Scientist: The target is an acetyltransferase (GNAT) domain-containing protein from Bacillaceae.

Target sequence: MIVHLDHTDPGTAAKLLKVQIPAYRMEAELIKFDGIPPLHDTVRTIQGSRESFLGHLENERLLGALAYEQTNDHYVLSRLFVGPAYFRQGVASSLLQFFLNHVVRESKPVTVTTGTANLPAISFYEKWGFTKIKEITVEQGISLTMLQTIH

Starting binder: MSEKKAKIEKVLKEIFGNDKVRIYWKNGRLIVERNDDEISIKITLIFDDKDRAVDSEVEGDFEKLEGDIKQQIKYFLFFRGMKRNLDLESLQ

Computed backbone of the complex, before any changes:
């Protein structure tokens, strides 16, 4: 079941962090660098975040989450992570599908940014109708890819 | 200005898109600044004697930055080893 989470609650923030850290540790392995911002969150930084959070819950267990921000003219998909124990069970797809179909208002674009070397994430977003729109070289051999869809 | 410093300035201009912010050099530091009725933010990059960006200071309303820019600047700083100064505990 996918629900909005009250991330300002410390118990909820702790659940989010417990799933988030292992999930993004795997991304850090892919790009051979531990400078990925979600890896450095704490309970306090999640509680203070201006993002909105969706969680995939089963029997009070958080399997994964999606975070987003809304502007007047588009949405920013700022986090999408799944606990490693729940990979290949459709959790990321369910979160993204819910977000695109029930949160995003008609005709507003969604943007997402990830490391260019994170090929599985880019492939996943492209499958869901995202298209690469920008690449930014932030360091020698390291770049970010920004993708966008209109929903 | 060295080639290393020029590349870093170019990346910041690419992230921010040159809209509504000023990007300029002062006392050997690279500054990104916006101060208007909507947002007050100042990001200062600090360089070592080999012209590497080794530290940063973030003052003001970082969380009010547009979400794409906010994510990209976080990655930029974290990839460059400045994660301690943009630690999520400091971002609220």
């Amino acid at each position: 079941m996918i629900v909005h989470l009250d991330h300002t609650d410390p118990g909820t923030a702790a659940k989010l962090l417990k799933v988030q850290i292992p999930a993004y540790r795997m991304e850090a392995e892919l790009i051979k660098f531990d400078g990925i911002p979600p890896l450095h969150d704490t309970v306090r930084t999640i509680q203070g975040s201006r993002e909105s959070f969706l969680g995939h819950l089963e029997n009070e267990r958080l399997l994964g989450a999606l975070a987003y921000e809304q502007t007047n003219d588009h949405y920013v998909l700022s986090r999408l992570f799944v606990g490693p124990a729940y990979f290949r069970q459709g959790v990321a797809s369910s979160l993204l599908q819910f977000f695109l179909n029930h949160v995003v208002r008609e005709s507003k674009p969604v943007t997402v940014t990830t490391g260019t070397a994170n090929l599985p994430a880019i492939s996943f977003y492209e499958k869901w109708g995202f298209t690469k729109i920008k690449e930014i070289t932030v360091e020698q051999g390291i770049s970010l890819t920004m993708l966008q869809t209109i929903h | 200005m060295s080639e290393k410093k020029a590349k870093i300035e170019k990346v910041l201009k690419e992230i921010f898109g040159n809209d509504k912010v000023r990007i300029y050099w002062k006392n050997g530091r690279l500054i990104v600044e916006r101060n208007d009725d909507e947002i007050s933010i100042k990001i200062t990059l600090i360089f070592d004697d080999k012209d590497r960006a080794v530290d940063s200071e973030v003052e003001g309303d970082f969380e009010k930055l547009e979400g794409d820019i906010k994510q990209q600047i976080k990655y930029f700083l974290f990839f460059r080893g400045m994660k301690r100064n943009l630690d999520l505990e400091s971002l609220q």

Colleague: Every structure and binding verdict here is a prediction from a modeled interface, not a measurement.

Scientist: The first candidate changes the binder's glutamine 71 to phenylalanine, lysine 74 to tryptophan, tyrosine 75 to proline and glutamate 89 to methionine. What happens?

Colleague: Predicted affinity falls sharply, and no reliable pose emerges. Originally, Gln71 rests on the target's Ser78, Lys74 on Pro37, Tyr75 on Ile36, Pro37 and Leu144, and Glu89 on Thr42. Proline may disrupt the binder's second helix, but any of these mutations could contribute.

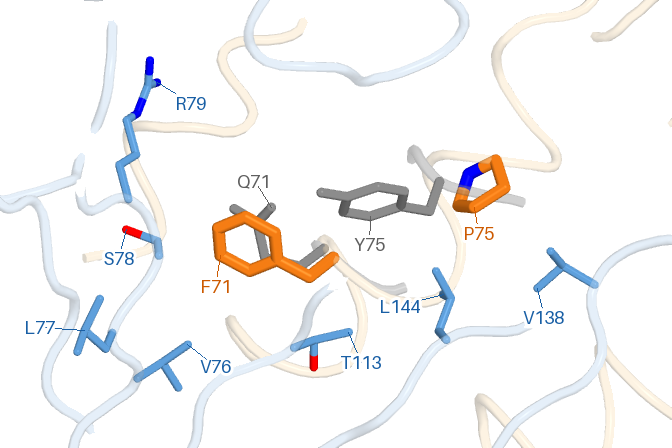
Tyrosine 75 to proline and glutamine 71 to phenylalanine, overlaid on the earlier pose near target Ser78 and Leu144, with old side chains gray, new ones orange and target residues blue. These views use one predicted model apiece and draw its polar contacts as dashes; the description keeps to bonds found in a majority of the models.

Scientist: What about glutamine 72 to glutamate alone?

Colleague: It is strongly disfavored by the calculation, leaving the binder's placement uncertain. Gln72, on the second helix, lies against the target's Ile136 and Leu144. Glutamate has nearly the same shape, so the likely cost is burying a charge beside hydrophobic side chains.

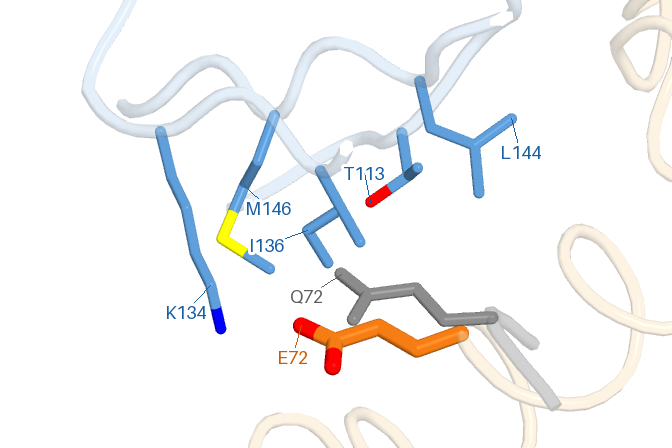
Glutamine 72 to glutamate, near target Ile136 and Leu144.

Scientist: And glutamate 66 to asparagine, glutamine 71 to lysine, tyrosine 75 to phenylalanine and phenylalanine 78 to leucine?

Colleague: They are predicted to be very harmful, again without a dependable pose. Besides altering positions 71 and 75, they put at risk Glu66's hydrogen bond to the target's His74 and Phe78's packing against its Gly35, Pro37 and His40. Their effects can't be separated.

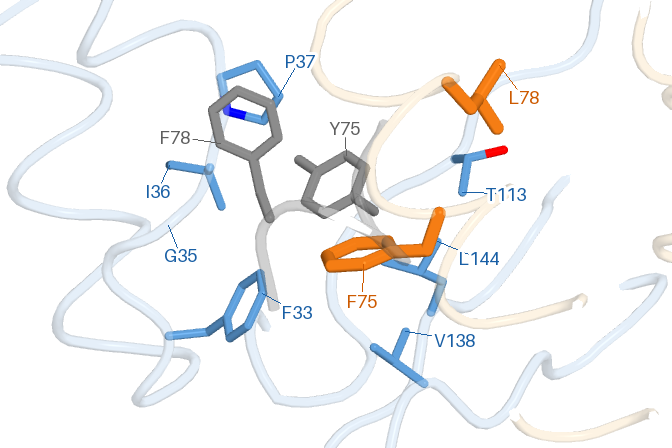
Tyrosine 75 to phenylalanine and phenylalanine 78 to leucine, near target Ile36 and Pro37.

Scientist: Suppose we change glutamate 14 to methionine, lysine 64 to arginine, glycine 67 to aspartate and lysine 70 to tyrosine.

Colleague: That is predicted to destabilize the complex severely, and no convincing pose remains. Tyrosine cannot keep Lys70's salt bridge to the target's Glu69, and aspartate adds negative charge where Gly67 grazes that same glutamate. Either might hurt, though the other mutations aren't cleared.

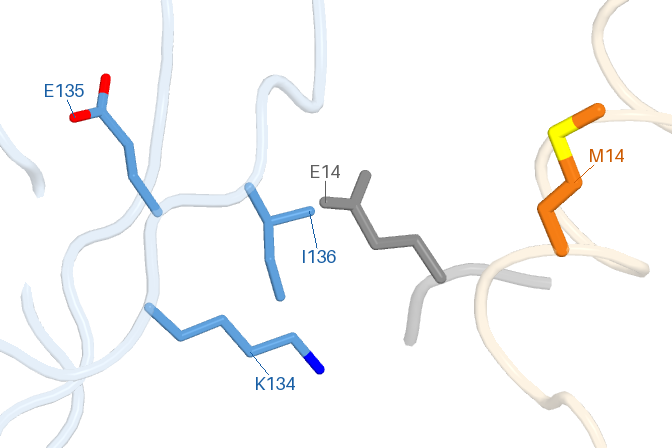
Glutamate 14 to methionine, overlaid on the earlier pose near target Lys134 and Ile136.

Scientist: How about glutamate 66 to aspartate with lysine 70 to arginine?

Colleague: Predicted affinity rises, and this becomes the working design. Arg70 keeps the salt bridge to the target's Glu69, despite sitting near its positive Arg50. The shorter Asp66, in a loop, gives up the hydrogen bond to the target's His74, and some packing disappears elsewhere. These contacts don't explain the gain.

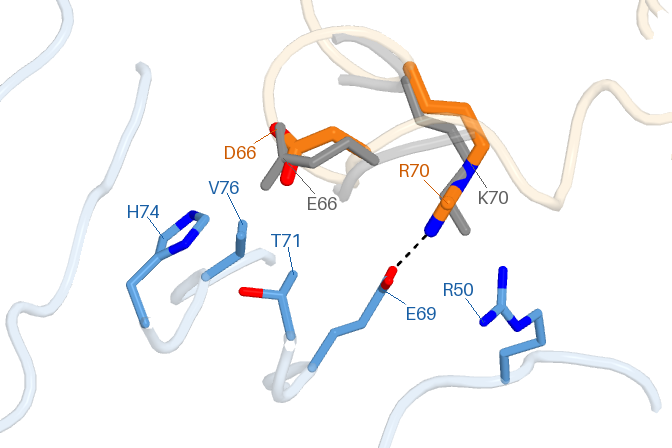
Lysine 70 to arginine and glutamate 66 to aspartate, near target Arg50, Glu69 and His74.

Scientist: What does glutamate 89 to glutamine do?

Colleague: It is predicted to be harmless but brings no gain, so it isn't kept. Glu89, on the third helix, now only brushes the target's Arg44, and glutamine makes no lasting contact. This charge seems dispensable.

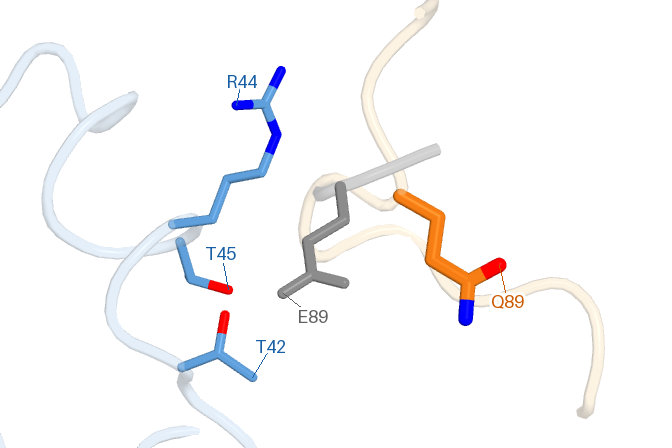
Glutamate 89 to glutamine, near target Thr42, Arg44 and Thr45.

Scientist: And isoleucine 15 to tyrosine with glutamate 89 to serine?

Colleague: The calculation strongly disfavors the pair and finds no trustworthy pose. Ile15, on the first helix, packs against the target's Ile136. Since position 89 tolerates glutamine, I suspect tyrosine is too bulky for that hydrophobic contact, although it isn't tested alone.

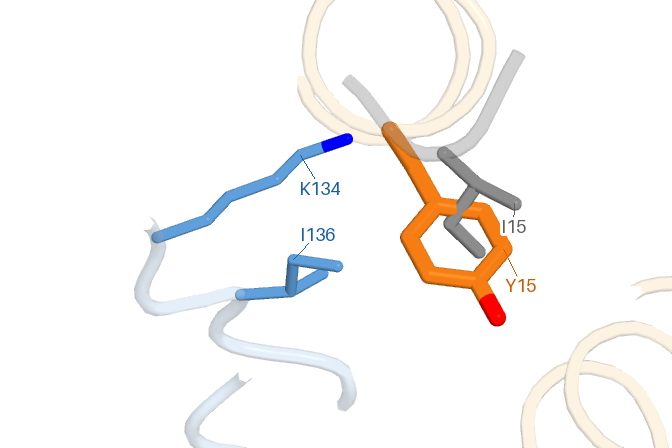
Isoleucine 15 to tyrosine, overlaid on the earlier pose near target Lys134 and Ile136.

Scientist: The next candidate has lysine 74 to serine and arginine 80 to glutamine.

Colleague: Predicted affinity falls. Serine hardly reaches the target's Pro37, where Lys74 packs. Glutamine loses Arg80's salt bridge to the target's Glu139 and its hydrogen bond to the Val138 backbone. Both long side chains plausibly matter, and new packing elsewhere doesn't compensate.

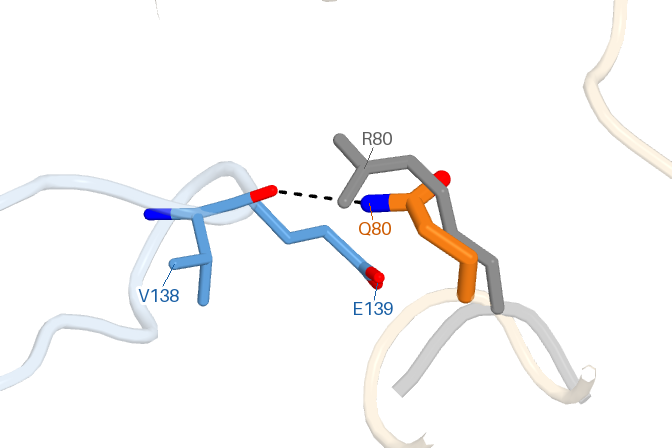
Arginine 80 to glutamine, near target Val138 and Glu139.

Scientist: What about glutamate 14 to aspartate, phenylalanine 78 to tyrosine, asparagine 85 to serine and aspartate 87 to glutamate?

Colleague: Together they are predicted to stabilize the complex, and all join the working design. Asp14 retains a backbone hydrogen bond to the target's Lys134, and Tyr78 keeps an aromatic ring against its Pro37 and His40. Binder positions 85 and 87 make no persistent contact before or after, so the source of the benefit is unclear.

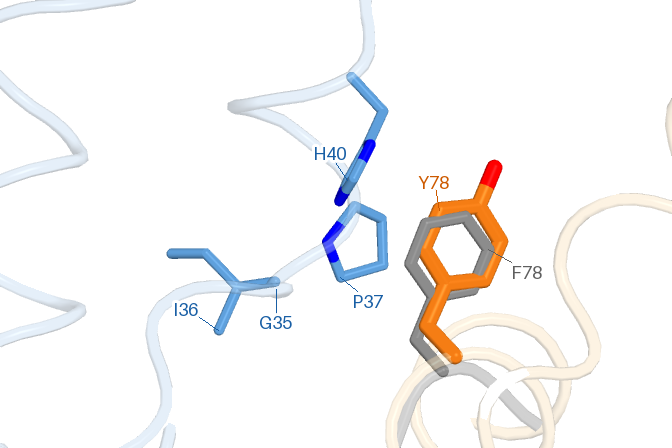
Phenylalanine 78 to tyrosine, near target Pro37 and His40.

Scientist: And glutamine 71 to glutamate?

Colleague: It is predicted to be very harmful. Neutral Gln71 only skims the target's Ser78 and Thr113 in the working design, but glutamate puts a negative charge near its Glu51. Repulsion is the likely cost.

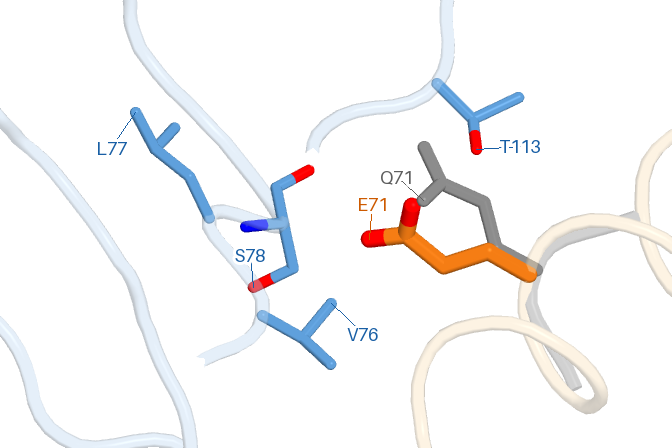
Glutamine 71 to glutamate, near target Ser78 and Thr113.

Scientist: Take aspartate 14 to tryptophan, glutamine 72 to tyrosine, tyrosine 78 to isoleucine and lysine 83 to histidine.

Colleague: Predicted affinity drops steeply, with no settled pose. Gln72 hydrogen-bonds to the target's Thr113 in the working design, and a large ring may not fit there. The binder's Tyr78 and Lys83, both against the target's His40, also change, so blame remains uncertain.

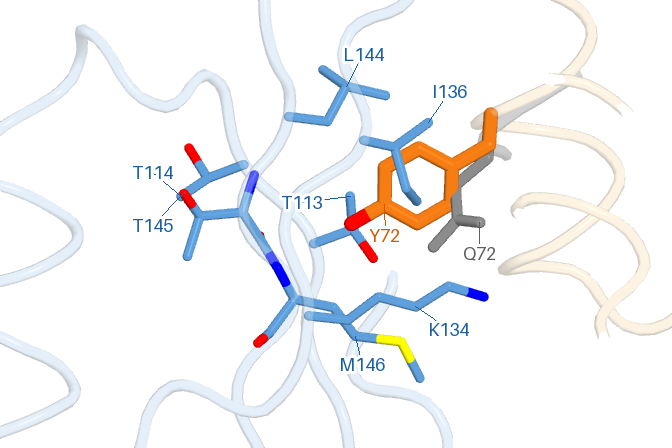
Glutamine 72 to tyrosine, overlaid on the earlier pose near target Thr113, Ile136 and Leu144.

Scientist: What if we combine aspartate 14 to arginine, leucine 65 to alanine, glutamine 71 to phenylalanine and tyrosine 75 to phenylalanine?

Colleague: This candidate is heavily disfavored by the calculation. Yet Phe71 gains packing on the target's Pro37 and Leu144, Phe75 reaches its Phe33, Val138 and Ile142, and Arg14 bonds to its Glu135 backbone. Meanwhile the binder's Asp68 trades a hydrogen bond with target His74 for one with Thr113, and Lys83 leaves His40. Extra packing may come at the expense of existing contacts.

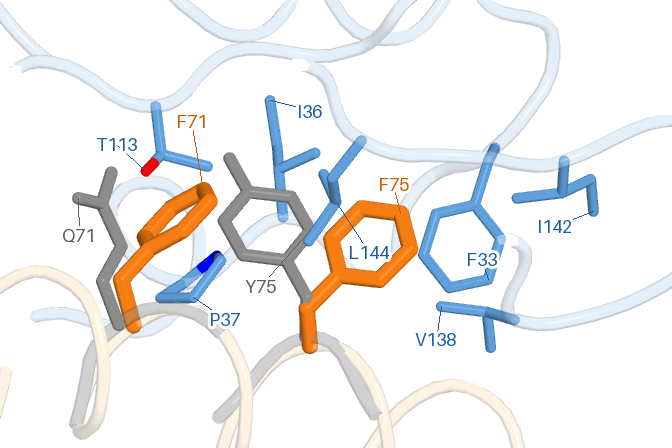
Tyrosine 75 and glutamine 71, each to phenylalanine, near target Phe33, Pro37 and Leu144.

Scientist: How does phenylalanine 79 to alanine fare?

Colleague: It is predicted to be helpful and enters the working design. Alanine still touches the target's Phe33 and Glu139, though no longer Ile142. The binder's Tyr75 now reaches Phe33, and Gln71 packs on the target's Ser78 and hydrogen-bonds to its backbone. Removing the ring may let the second helix settle more closely.

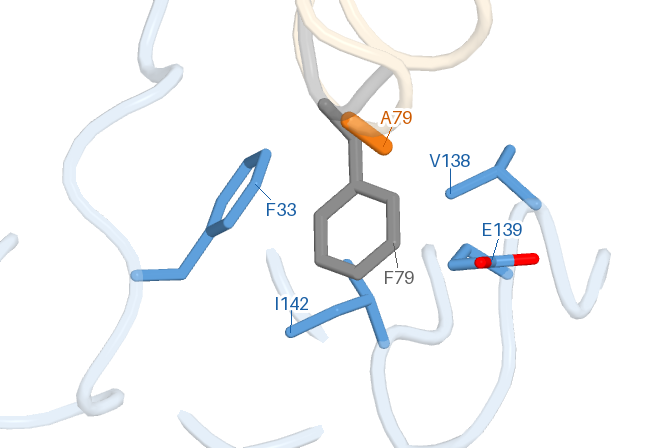
Phenylalanine 79 to alanine, near target Phe33, Glu139 and Ile142.

Scientist: And tyrosine 75 to lysine?

Colleague: That is predicted to destabilize the complex greatly. Lysine keeps the target's Pro37 and Leu144 and bonds to its Thr113 backbone, but loses Phe33 and Ile36. Gln71's bond to target Ser78 also goes. A slender, charged side chain seems a poor substitute for a ring in this hydrophobic patch.

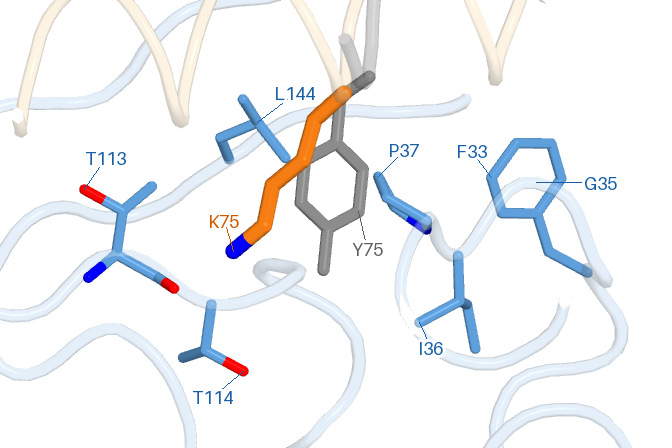
Tyrosine 75 to lysine, near target Phe33, Ile36, Pro37 and Leu144.

Scientist: What about lysine 7 to arginine?

Colleague: Predicted affinity is essentially unchanged, and the working design keeps lysine. Neither side chain at this first-helix position engages the target steadily.

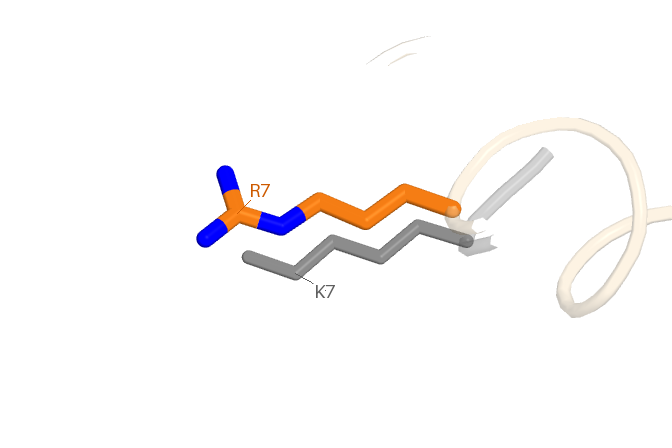
Lysine 7 to arginine, with no target residue close enough to draw.

Scientist: And alanine 79 to lysine?

Colleague: The calculation strongly disfavors it. Lysine touches the target's Phe33 and Glu139 just as alanine does, without forming a salt bridge. The contacts alone don't account for the loss, but alanine also outperforms phenylalanine, suggesting that space is limited.

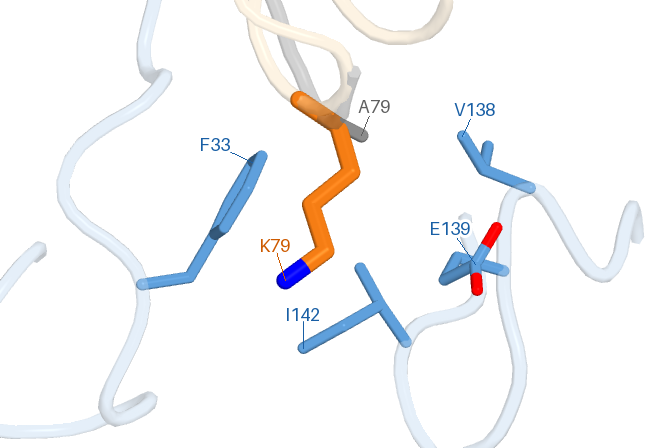
Alanine 79 to lysine, near target Phe33 and Glu139.

Scientist: What happens with glutamine 71 to arginine?

Colleague: It is predicted to be harmful. Arginine bonds to the backbones of the target's Ser78 and Thr113, but no longer packs on Ser78, and the target's His74 switches partners from the binder's Asp68 to Asp66. Since glutamate also loses, this site seems to prefer a neutral polar side chain.

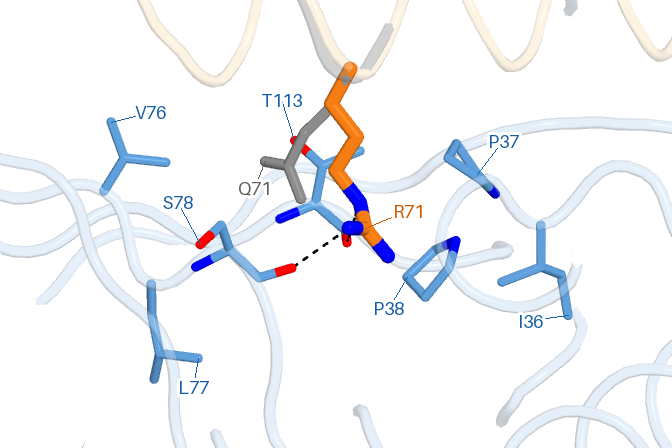
Glutamine 71 to arginine, near target Ser78 and Thr113.

Scientist: And tyrosine 75 to tryptophan?

Colleague: It is predicted to be harmless, with no clear benefit, so tyrosine stays. Tryptophan preserves the packing on the target's Phe33, Ile36, Pro37 and Leu144 and extends to Ile31 and Ile142. The patch apparently accepts a larger ring without rewarding it.

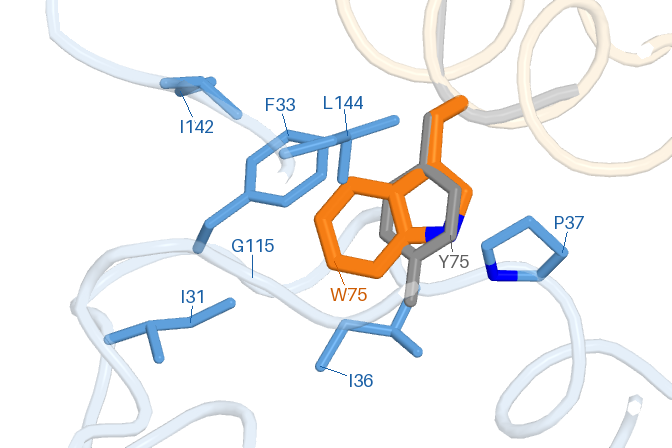
Tyrosine 75 to tryptophan, near target Ile31, Phe33, Ile142 and Leu144.

Scientist: Which design comes out best overall?

Colleague: The working design carrying Asp14, Asp66, Arg70, Tyr78, Ala79, Ser85 and Glu87. Its predicted affinity is far above the starting binder's, and its modeled interface is confident.

Final binder: MSEKKAKIEKVLKDIFGNDKVRIYWKNGRLIVERNDDEISIKITLIFDDKDRAVDSEVEGDFEKLDGDIRQQIKYFLYARGMKRSLELESLQ

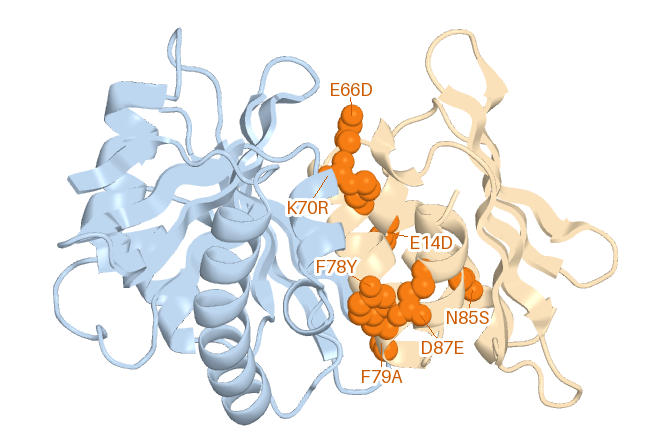
The whole final complex, with the target pale blue, the binder pale orange and side chains that differ from the start as orange spheres.

Scientist: So what does this target want from a binder?

Colleague: The predictions favor an interface carried by the binder's second helix. They favor tyrosine or tryptophan at 75 against the target's Phe33, Ile36, Pro37 and Leu144, an aromatic ring at 78 against Pro37 and His40, and small alanine at 79. Neutral glutamines suit 71 and 72, bonding to the target's Ser78 and Thr113.

Around that core, the best model has Asp68 bonding to target His74 and Thr111, and Arg70 and Arg80 pairing with target Glu69 and Glu139. Ile15, Lys74 and Phe76 pack on target Ile136, Pro37 and Val138 respectively. These positions lack individual tests, while positions 7 and 89 tolerate conservative mutations.

The predictions argue against glutamate or arginine at 71, glutamate at 72, lysine at 75, bulk at 79, and shortening 74 and 80 together. Added contacts alone don't reliably raise predicted affinity.